# Tuning a nanobody against a TlpA family protein

The target is a TlpA disulfide reductase family protein from Metabacillus fastidiosus: MKKIMTAFLFFTIMLSTEAQAFAENGEAIDFELNTIDGHSKKLSDYKEKIVILNFWTSWCEYCYEEMMELNALYHEADKTEVELLAINITSQERSEEDVRHFVRVNKMTFPVLLDKKGEVMKKYRILGIPTTIIIDEEGMIKKTMFGPVTKKVIEEEIKK

The starting binder is a 121-residue nanobody: QVQLQESGGGVVGPGGSLRLACAFSGRTSSILAVAWFRQTPGEERDFVAAISRRDPLTSYGDFVEGRFTITRDNAKNTVNLQMNFLKPEDTADYYCAAYVRVSEGRNAEYWGQGTQVTVSS

The two are predicted to dock like this:
């Protein structure tokens, strides 16, 4: 009786890097924040939609540059399928009035949520701003993008 | 390419202090943020602290509870972690990591080799 002696060891470049420090994977963590207009919103209110989280502050230069892209994205999005939540890191703002001024000047029409205690920023391990997180319809984090991104890049990630 | 090297680990008694440093080199202008993580054998890495390279944004893990302070010196390409009021539970390998922008929407992570912190009575 013969054996096949063919344990070919191919190719395993399984790079076993541990869990990546900055990339969030897995189920998005629920949160509840008030909008700048005083309405309470939970992430779980948006089940079965694609949710785009954008973390920002009023003093962030790249956040300012990104807002035209986000306005265009929100204007064109099918809001039955996609939601954009702009999460202001209010705990690191000089004042809430600076936030309101920024919103007014940039004509931000999408929901602006206030993370007054910095708890949502901490739960999501936001290491820098702007940061954009795409959450799929099942509530799973699909992509985390640090730095300014265009409407085109966000749309490409959604379609994957 | 970014290289990172930790230093400042050692042995200290409970309630003591240590200051860790992360020195980075290479294409450092593309670094967006630097973070500290820690790991004990058989456990996943725990987030300790992070600091943005360009903005004054900082964040800390829950267990830090005000005992640690992350700072940066961009002229020296270093990030420091001041650790005060150390407890035996803080015993771990401490790693710094850099989050680097490669292109729009695409980032890479670079890790140092780690420095051991031991808090013993």
């Amino acid at each position: 009786m013969k054996k096949i002696m063919t344990a070919f060891l191919f190719f395993t470049i399984m790079l076993s890097t541990e869990a990546q420090a900055f990339a969030e994977n897995g189920e998005a963590i629920d949160f509840e924040l008030n909008t700048i207009d005083g309405h309470s919103k939970k992430l779980s209110d948006y089940k079965e939609k694609i949710v785009i989280l954008n973390f920002w502050t009023s003093w962030c230069e790249y956040c300012y540059e990104e807002m035209m892209e986000l306005n265009a994205l929100y204007h064109e999005a099918d809001k039955t399928e996609v939601e954009l939540l702009a999460i202001n890191i209010t705990s690191q703002e000089r004042s809430e009035e600076d936030v309101r001024h920024f919103v007014r000047v940039n004509k931000m029409t999408f929901p602006v949520l206030l993370d007054k205690k910095g708890e949502v920023m901490k739960k999501y391990r936001i290491l820098g701003i702007p940061t954009t997180i795409i959450i799929d319809e099942e509530g799973m984090i699909k992509k985390t993008m640090f730095g300014p991104v265009t409407k085109k890049v966000i749309e490409e990630e959604i379609k994957k | 390419q970014v290289q990172l090297q930790e230093s400042g680990g050692g042995v200290v008694g409970p309630g003591g202090s240590l200051r860790l440093a992360c020195a980075f080199s290479g294409r450092t202008s593309s670094i967006l943020a630097v973070a500290w993580f820690r790991q004990t054998p058989g456990e996943e890495r725990d987030f300790v602290a992070a600091i943005s390279r360009r903005d004054p944004l900082t964040s800390y893990g829950d267990f830090v509870e005000g005992r640690f302070t992350i700072t940066r010196d961009n002229a020296k390409n270093t990030v420091n972690l001041q650790m005060n009021f150390l407890k035996p539970e803080d015993t771990a390998d401490y790693y710094c990591a850099a989050y680097v922008r490669v292109s729009e929407g695409r980032n890479a992570e670079y890790w140092g080799q780690g420095t051991q912190v031991t808090v013993s009575s």

At the starting site, the binder's CDR2 loop lies against target Trp59, Gln92, Met121 and the loop around Leu127. CDR1 meets target Phe146, while CDR3 reaches target Phe22 and the stretch from Phe146 to Val153.

Numbering runs sequentially along each chain and follows no antibody scheme. All structures and outcomes here are computed, and none comes from an experiment.

## Step 1: Leu32→Met

Q: In CDR1, Leu32 rests against target Phe146. Does Leu32→Met reduce the binder's predicted affinity?

A: No, predicted affinity increases, and this becomes the running best. Met32 keeps the Phe146 contact. Elsewhere, binder Asn107 gains a hydrogen bond to the backbone of target Thr144, while CDR2 gives up contact with target Met121 and a hydrogen bond to Gln92. Flexible methionine may fit the aromatic ring more comfortably than branched leucine.

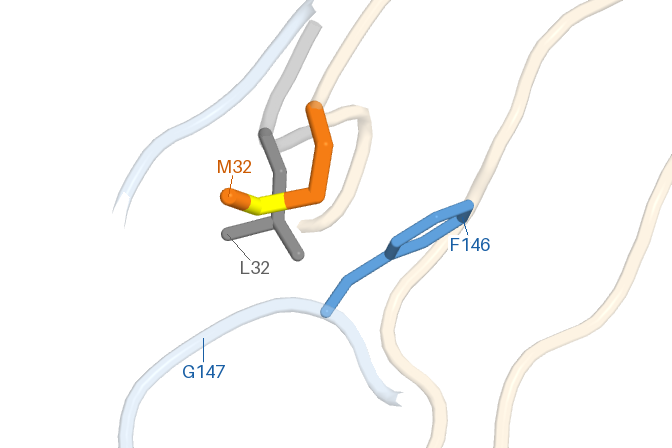
Leu32→Met, with the old side chain in gray, the new one in orange, and target Phe146 and Gly147 in blue. In every panel, a dashed line is a polar contact in that particular model; the discussion ignores those that don't recur across predictions.

## Step 2: Arg54→Trp

Q: In the running best, CDR2's Arg54 only grazes target Tyr62. Is Arg54→Trp expected to hurt the interaction?

A: No, the modelled interaction stays about the same, and the change is not kept. Trp54 finds no lasting partner, suggesting that this position contributes little.

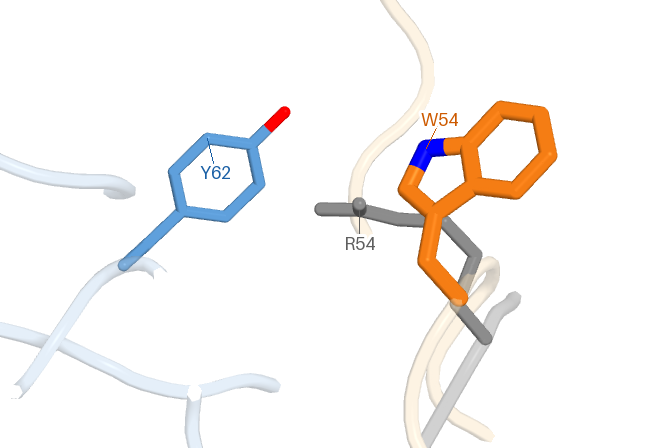
Arg54→Trp beside target Tyr62.

## Step 3: Glu104→Gln

Q: CDR3's Glu104 sits against target Val149, Thr150 and Val153, hydrogen bonding to both the side chain and backbone of Thr150. Is Glu104→Gln predicted to bind more tightly or more loosely than the running best?

A: More loosely, in the prediction, so Glu104 stays. Gln104 keeps the same contacts and hydrogen bonds, which hints that the negative charge matters, perhaps because a carboxylate accepts hydrogen bonds more strongly than an amide.

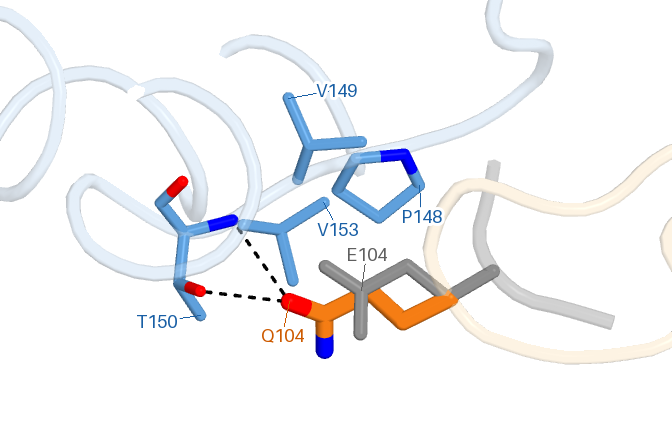
Glu104→Gln with target Val149, Thr150 and Val153.

## Step 4: Glu104→Arg

Q: Glu104→Arg puts a longer, positive side chain where glutamate bonds to target Thr150. Is this variant predicted to be the better binder?

A: No, it is predicted to be far worse and is dropped. The binder cannot be placed reliably, so there are no contacts to read. Arginine donates hydrogen bonds and probably cannot stand in for an acceptor.

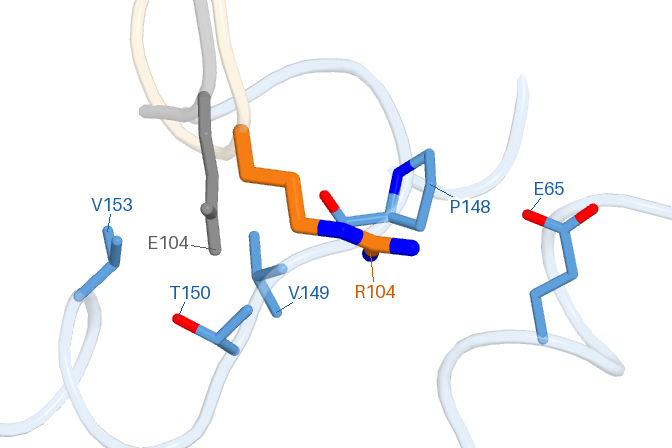
Glu104→Arg with target Glu65, Thr150 and Val153.

## Step 5: Asn107→Val

Q: CDR3's Asn107 touches target Phe146 and hydrogen bonds to the target backbone at Thr144 and Phe146. Is predicted binding enhanced by Asn107→Val?

A: No, it is essentially unaltered, and Asn107 stays. The binder shifts, and Val107 lies against target Phe22 and Phe146. Nonpolar contact may roughly repay the lost hydrogen bonds.

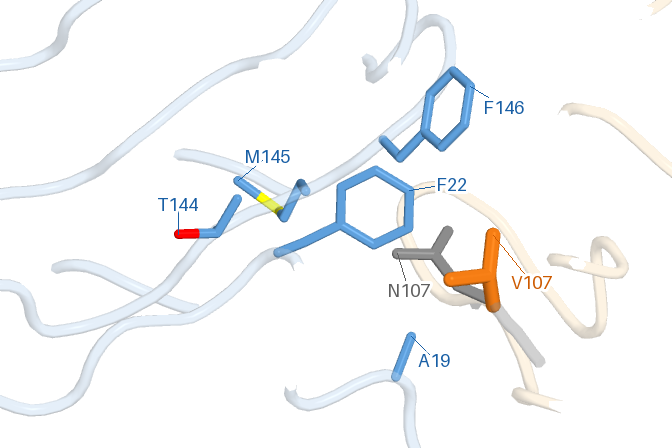
Asn107→Val with target Phe22, Thr144 and Phe146.

## Step 6: Tyr99→Phe

Q: CDR3's Tyr99 contacts target Ala21, Phe22 and Phe146. Does Tyr99→Phe, which removes the hydroxyl, reduce computed affinity?

A: No, computed affinity seems steady, and the running best stands. In a shifted pose, Phe99 meets target Phe22, Leu127 and Phe146. The ring appears to do the work on this hydrophobic surface.

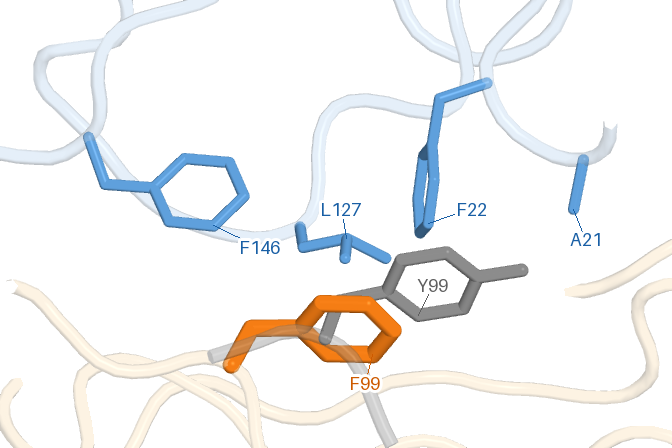
Tyr99→Phe with target Ala21, Phe22, Leu127 and Phe146.

## Step 7: Ser59→Leu

Q: CDR2's Ser59 brushes target Lys122 and Leu127. Is Ser59→Leu likely to hurt the modelled interaction?

A: No, it probably stays the same, and serine remains. Leu59 reaches target Met121, Lys122 and Arg125, but leaning on flexible, mostly charged side chains may be worth little.

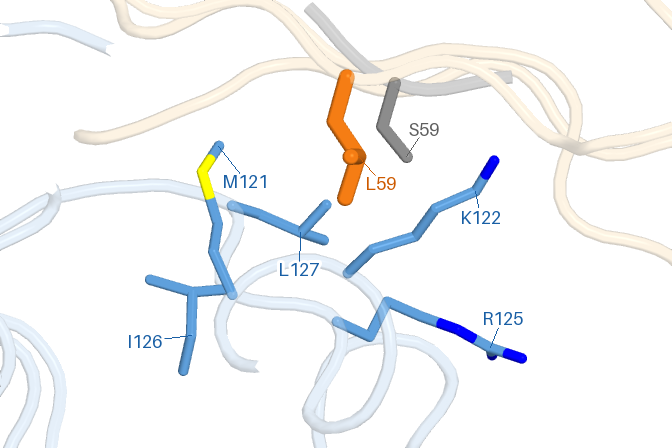
Ser59→Leu with target Met121, Lys122 and Arg125.

## Step 8: Arg101→Glu

Q: CDR3's Arg101 lies along target Phe146 and Gly147, hydrogen bonding to the backbone of Phe146 and Pro148. Is Arg101→Glu expected to bind more tightly or more loosely?

A: It is expected to bind more loosely and is set aside. Glu101 only skims target Phe146 and Pro148. Its carboxylate cannot donate hydrogen bonds to backbone carbonyls, a likely reason for the loss.

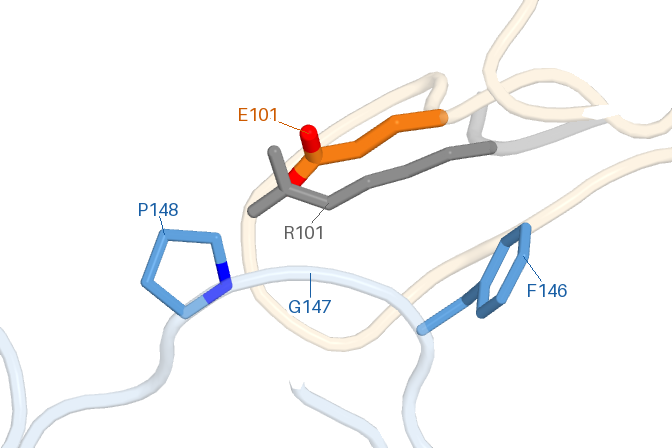
Arg101→Glu with target Phe146, Gly147 and Pro148.

## Step 9: Gly105→Leu

Q: The backbone of CDR3's Gly105 hydrogen bonds to target Lys143. Is the Gly105→Leu variant predicted to be the better binder?

A: No, it is predicted to be far worse, so glycine stays. Leu105 touches target Val153, but the hydrogen bond disappears and the binder moves. The loop may need glycine's small size or its freedom to adopt unusual backbone angles.

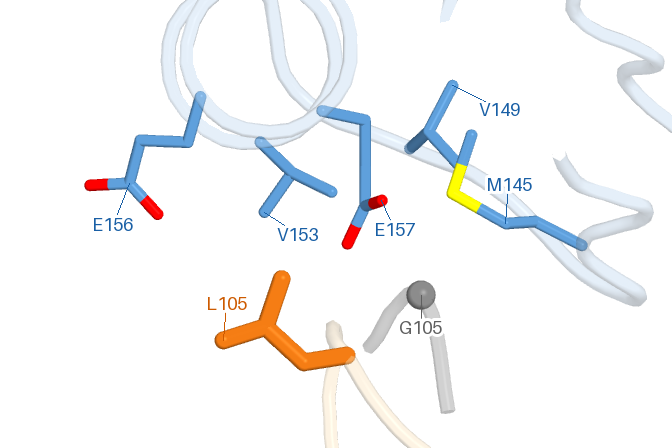
Gly105→Leu with target Met145, Val149 and Val153.

## Step 10: Glu104→Trp

Q: Glu104→Trp replaces the carboxylate that holds target Thr150 with a large aromatic group. Is modelled binding enhanced?

A: No, it is greatly diminished, and the change is discarded. Trp104 spreads across target Glu65, Glu66 and Pro148 through Thr150 in a shifted pose. The hydrogen bonds to Thr150 vanish, and broader contact apparently cannot replace them.

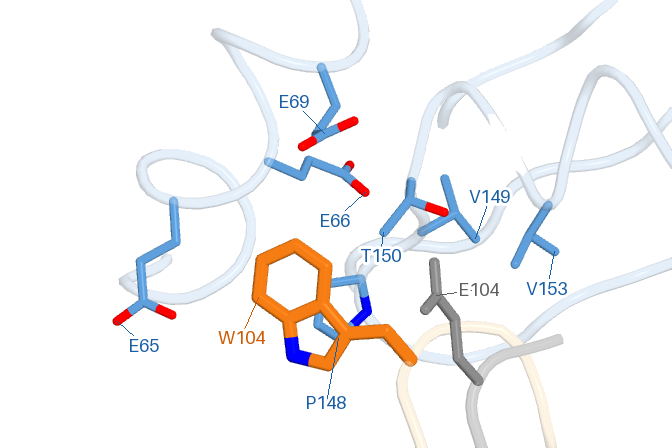
Glu104→Trp with target Glu65, Glu66, Pro148 and Thr150.

## Step 11: Glu104→Leu

Q: Besides bonding to target Thr150, binder Glu104 touches the target's nonpolar Val149 and Val153. Does Glu104→Leu reduce predicted affinity?

A: Yes, predicted affinity falls sharply, and Glu104 stays. Leu104 touches only Thr150, without hydrogen bonds. Glutamine preserves those bonds and costs less than arginine, tryptophan or leucine, so accepting hydrogen bonds looks like this position's main job.

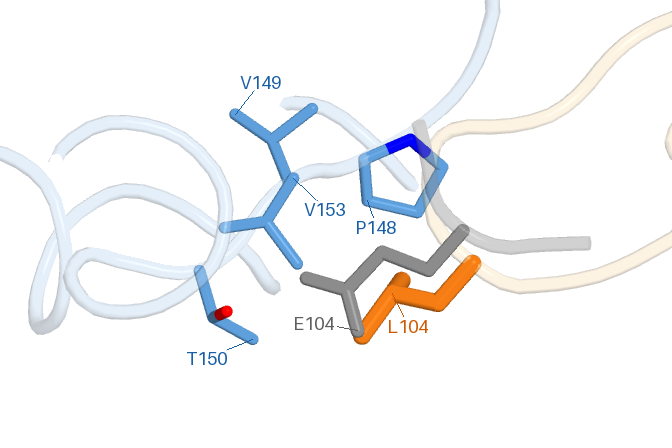
Glu104→Leu with target Val149, Thr150 and Val153.

## Step 12: Leu57→Phe

Q: CDR2's Leu57 contacts target Gln92 and Gly128. Is Leu57→Phe expected to hurt the interaction?

A: No, it is predicted to help, and it joins Met32 in the running best. Phe57 keeps those contacts and also reaches target Trp59, Ile89, Met121, Ile126, Leu127 and Ile129. The ring seems to fill a largely hydrophobic pocket that leucine only partly occupies. Next door, the backbone of binder Thr58 hydrogen bonds to target Gln92, and binder Ser59 to the backbone of target Ile126, although binder Asn107 loses its bond to target Thr144.

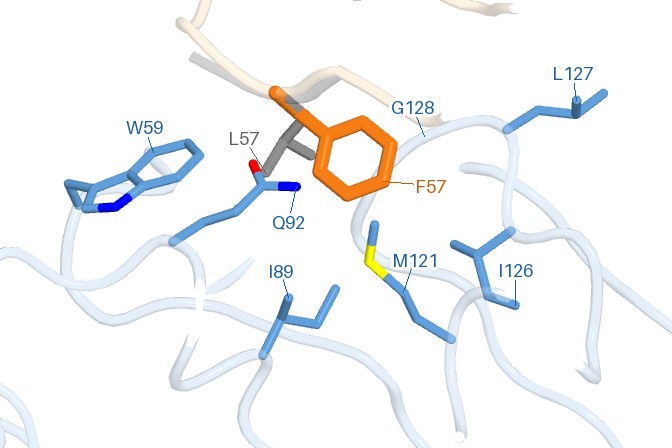
Leu57→Phe, with the old binder laid onto the new pose, among target Trp59, Ile89, Gln92 and Met121.

## Step 13: Phe57→Gln

Q: Binder Phe57 now occupies the pocket lined by target Trp59, Ile89 and Met121. Is Phe57→Gln predicted to bind more tightly or more loosely than the running best?

A: Far more loosely, by prediction, so phenylalanine stays. No dependable pose emerges. A smaller, polar amide is probably a poor match for these greasy walls.

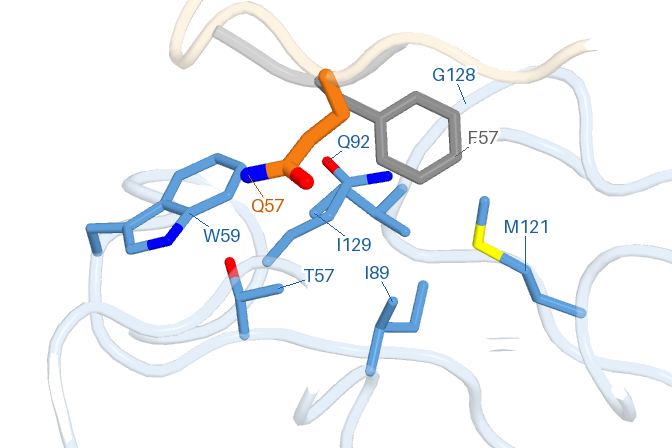
Phe57→Gln, laid onto the earlier design's pose, with target Trp59, Ile89 and Met121.

## Step 14: Asp55→Lys

Q: CDR2's Asp55 rests on target Trp59. Is the charge-reversed Asp55→Lys variant predicted to be the better binder?

A: No, it is predicted to be far worse and is not kept. Lys55 still touches target Trp59 and even forms a salt bridge with target Glu61, so the contacts do not explain the loss. Aspartate might help hold the loop's shape.

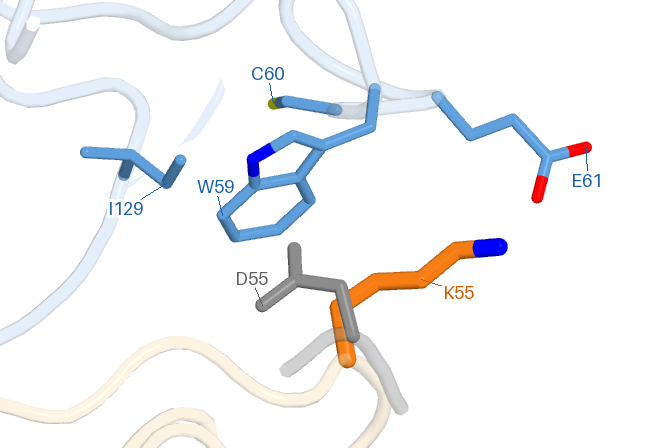
Asp55→Lys with target Trp59 and Glu61.

## Step 15: Phe57→Asp

Q: Phe57→Asp swaps the ring that meets target Trp59, Ile89 and Ile129 for a short acid. Is computed binding enhanced?

A: No, it is greatly diminished, and Phe57 remains. The binder's placement is too uncertain to interpret. Aspartate would likely leave the pocket underfilled and pay heavily to shed its water.

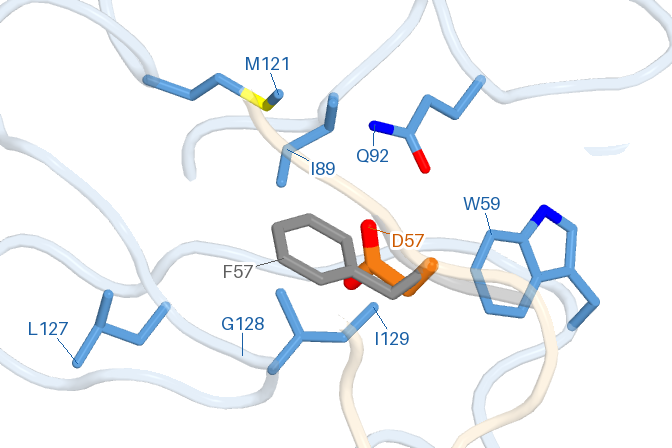
Phe57→Asp, laid onto the earlier design's pose, with target Trp59, Ile89 and Ile129.

## Step 16: Ser52→Asp

Q: CDR2's Ser52 makes only glancing contact with target Gly128. Does Ser52→Asp reduce predicted affinity?

A: Yes, predicted affinity decreases, so serine stays. Asp52 just grazes target Ile129, and the contacts offer little explanation. A charge beside this nonpolar loop may be unwelcome.

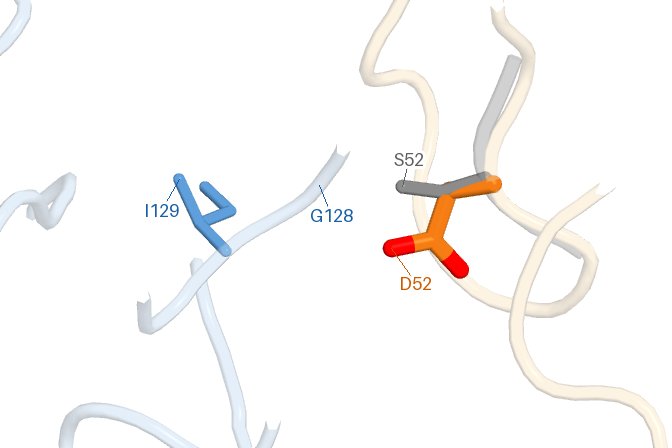
Ser52→Asp with target Gly128 and Ile129.

## Step 17: Phe57→Lys

Q: Binder Phe57 lies between target Trp59 and the loop from Ile126 to Ile129. Is Phe57→Lys likely to hurt the modelled interaction?

A: Yes, it is predicted to hurt badly and is dropped. Again there is no trustworthy pose. With neutral polar, negative and positive replacements all faring far worse, the pocket appears to need hydrophobic bulk.

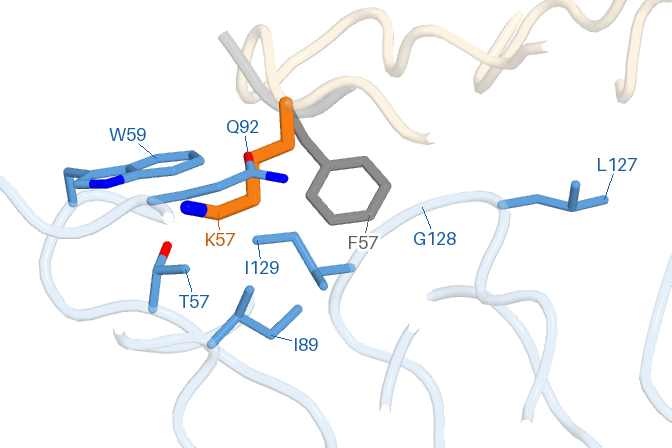
Phe57→Lys, laid onto the earlier design's pose, with target Trp59, Leu127 and Ile129.

## Step 18: Arg101→His

Q: In the running best, binder Arg101 touches target Pro148 and hydrogen bonds to its backbone. Is Arg101→His expected to bind more tightly or more loosely?

A: It is expected to bind far more loosely, so arginine stays. His101 loses that bond and only brushes target Phe146, while binder Ser59 loses its bond to target Ile126. Histidine, like glutamate, probably lacks arginine's combination of reach and hydrogen bond donors.

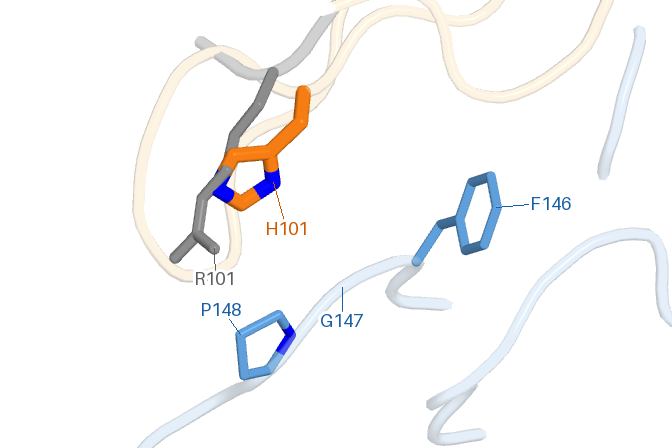
Arg101→His with target Phe146, Gly147 and Pro148.

## The best design

The best design carries Leu32→Met and Leu57→Phe: QVQLQESGGGVVGPGGSLRLACAFSGRTSSIMAVAWFRQTPGEERDFVAAISRRDPFTSYGDFVEGRFTITRDNAKNTVNLQMNFLKPEDTADYYCAAYVRVSEGRNAEYWGQGTQVTVSS

It is predicted to be a far better binder than the start, with moderate confidence in the modelled interface.

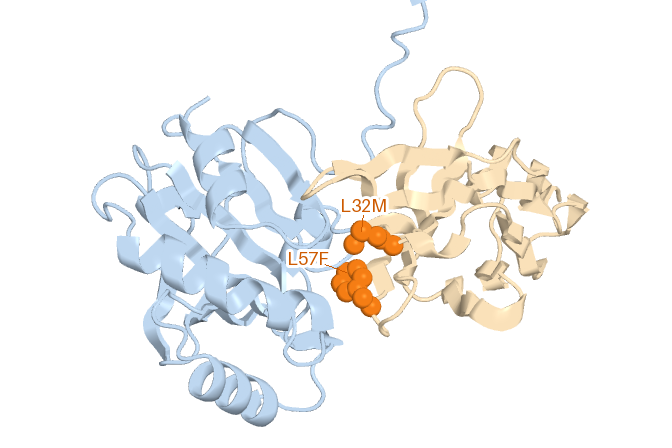
The final complex, with the target in pale blue, the binder in pale orange, and binder Met32 and Phe57 as orange spheres.

## What this target wants

The predictions favor an aromatic anchor at binder position 57, in the pocket formed by target Trp59, Ile89, Met121 and the loop around Leu127. Against target Phe146, they prefer methionine to leucine at binder position 32. In CDR3 they favor specific polar contacts: Glu104 accepting hydrogen bonds from target Thr150, and the long Arg101 donating to the backbone of target Pro148.

Binder positions 54, 59, 99 and 107 each tolerate the one change tried, without predicted gain. The predictions argue against polar or charged residues at binder position 57, replacing Glu104 or Arg101, adding bulk at Gly105, reversing the charge of Asp55, or placing an acid at Ser52. Extra contacts alone, even a salt bridge, do not ensure better predicted binding. The favored binder fills the hydrophobic pocket while keeping CDR3's hydrogen bonds to target Pro148 and Thr150.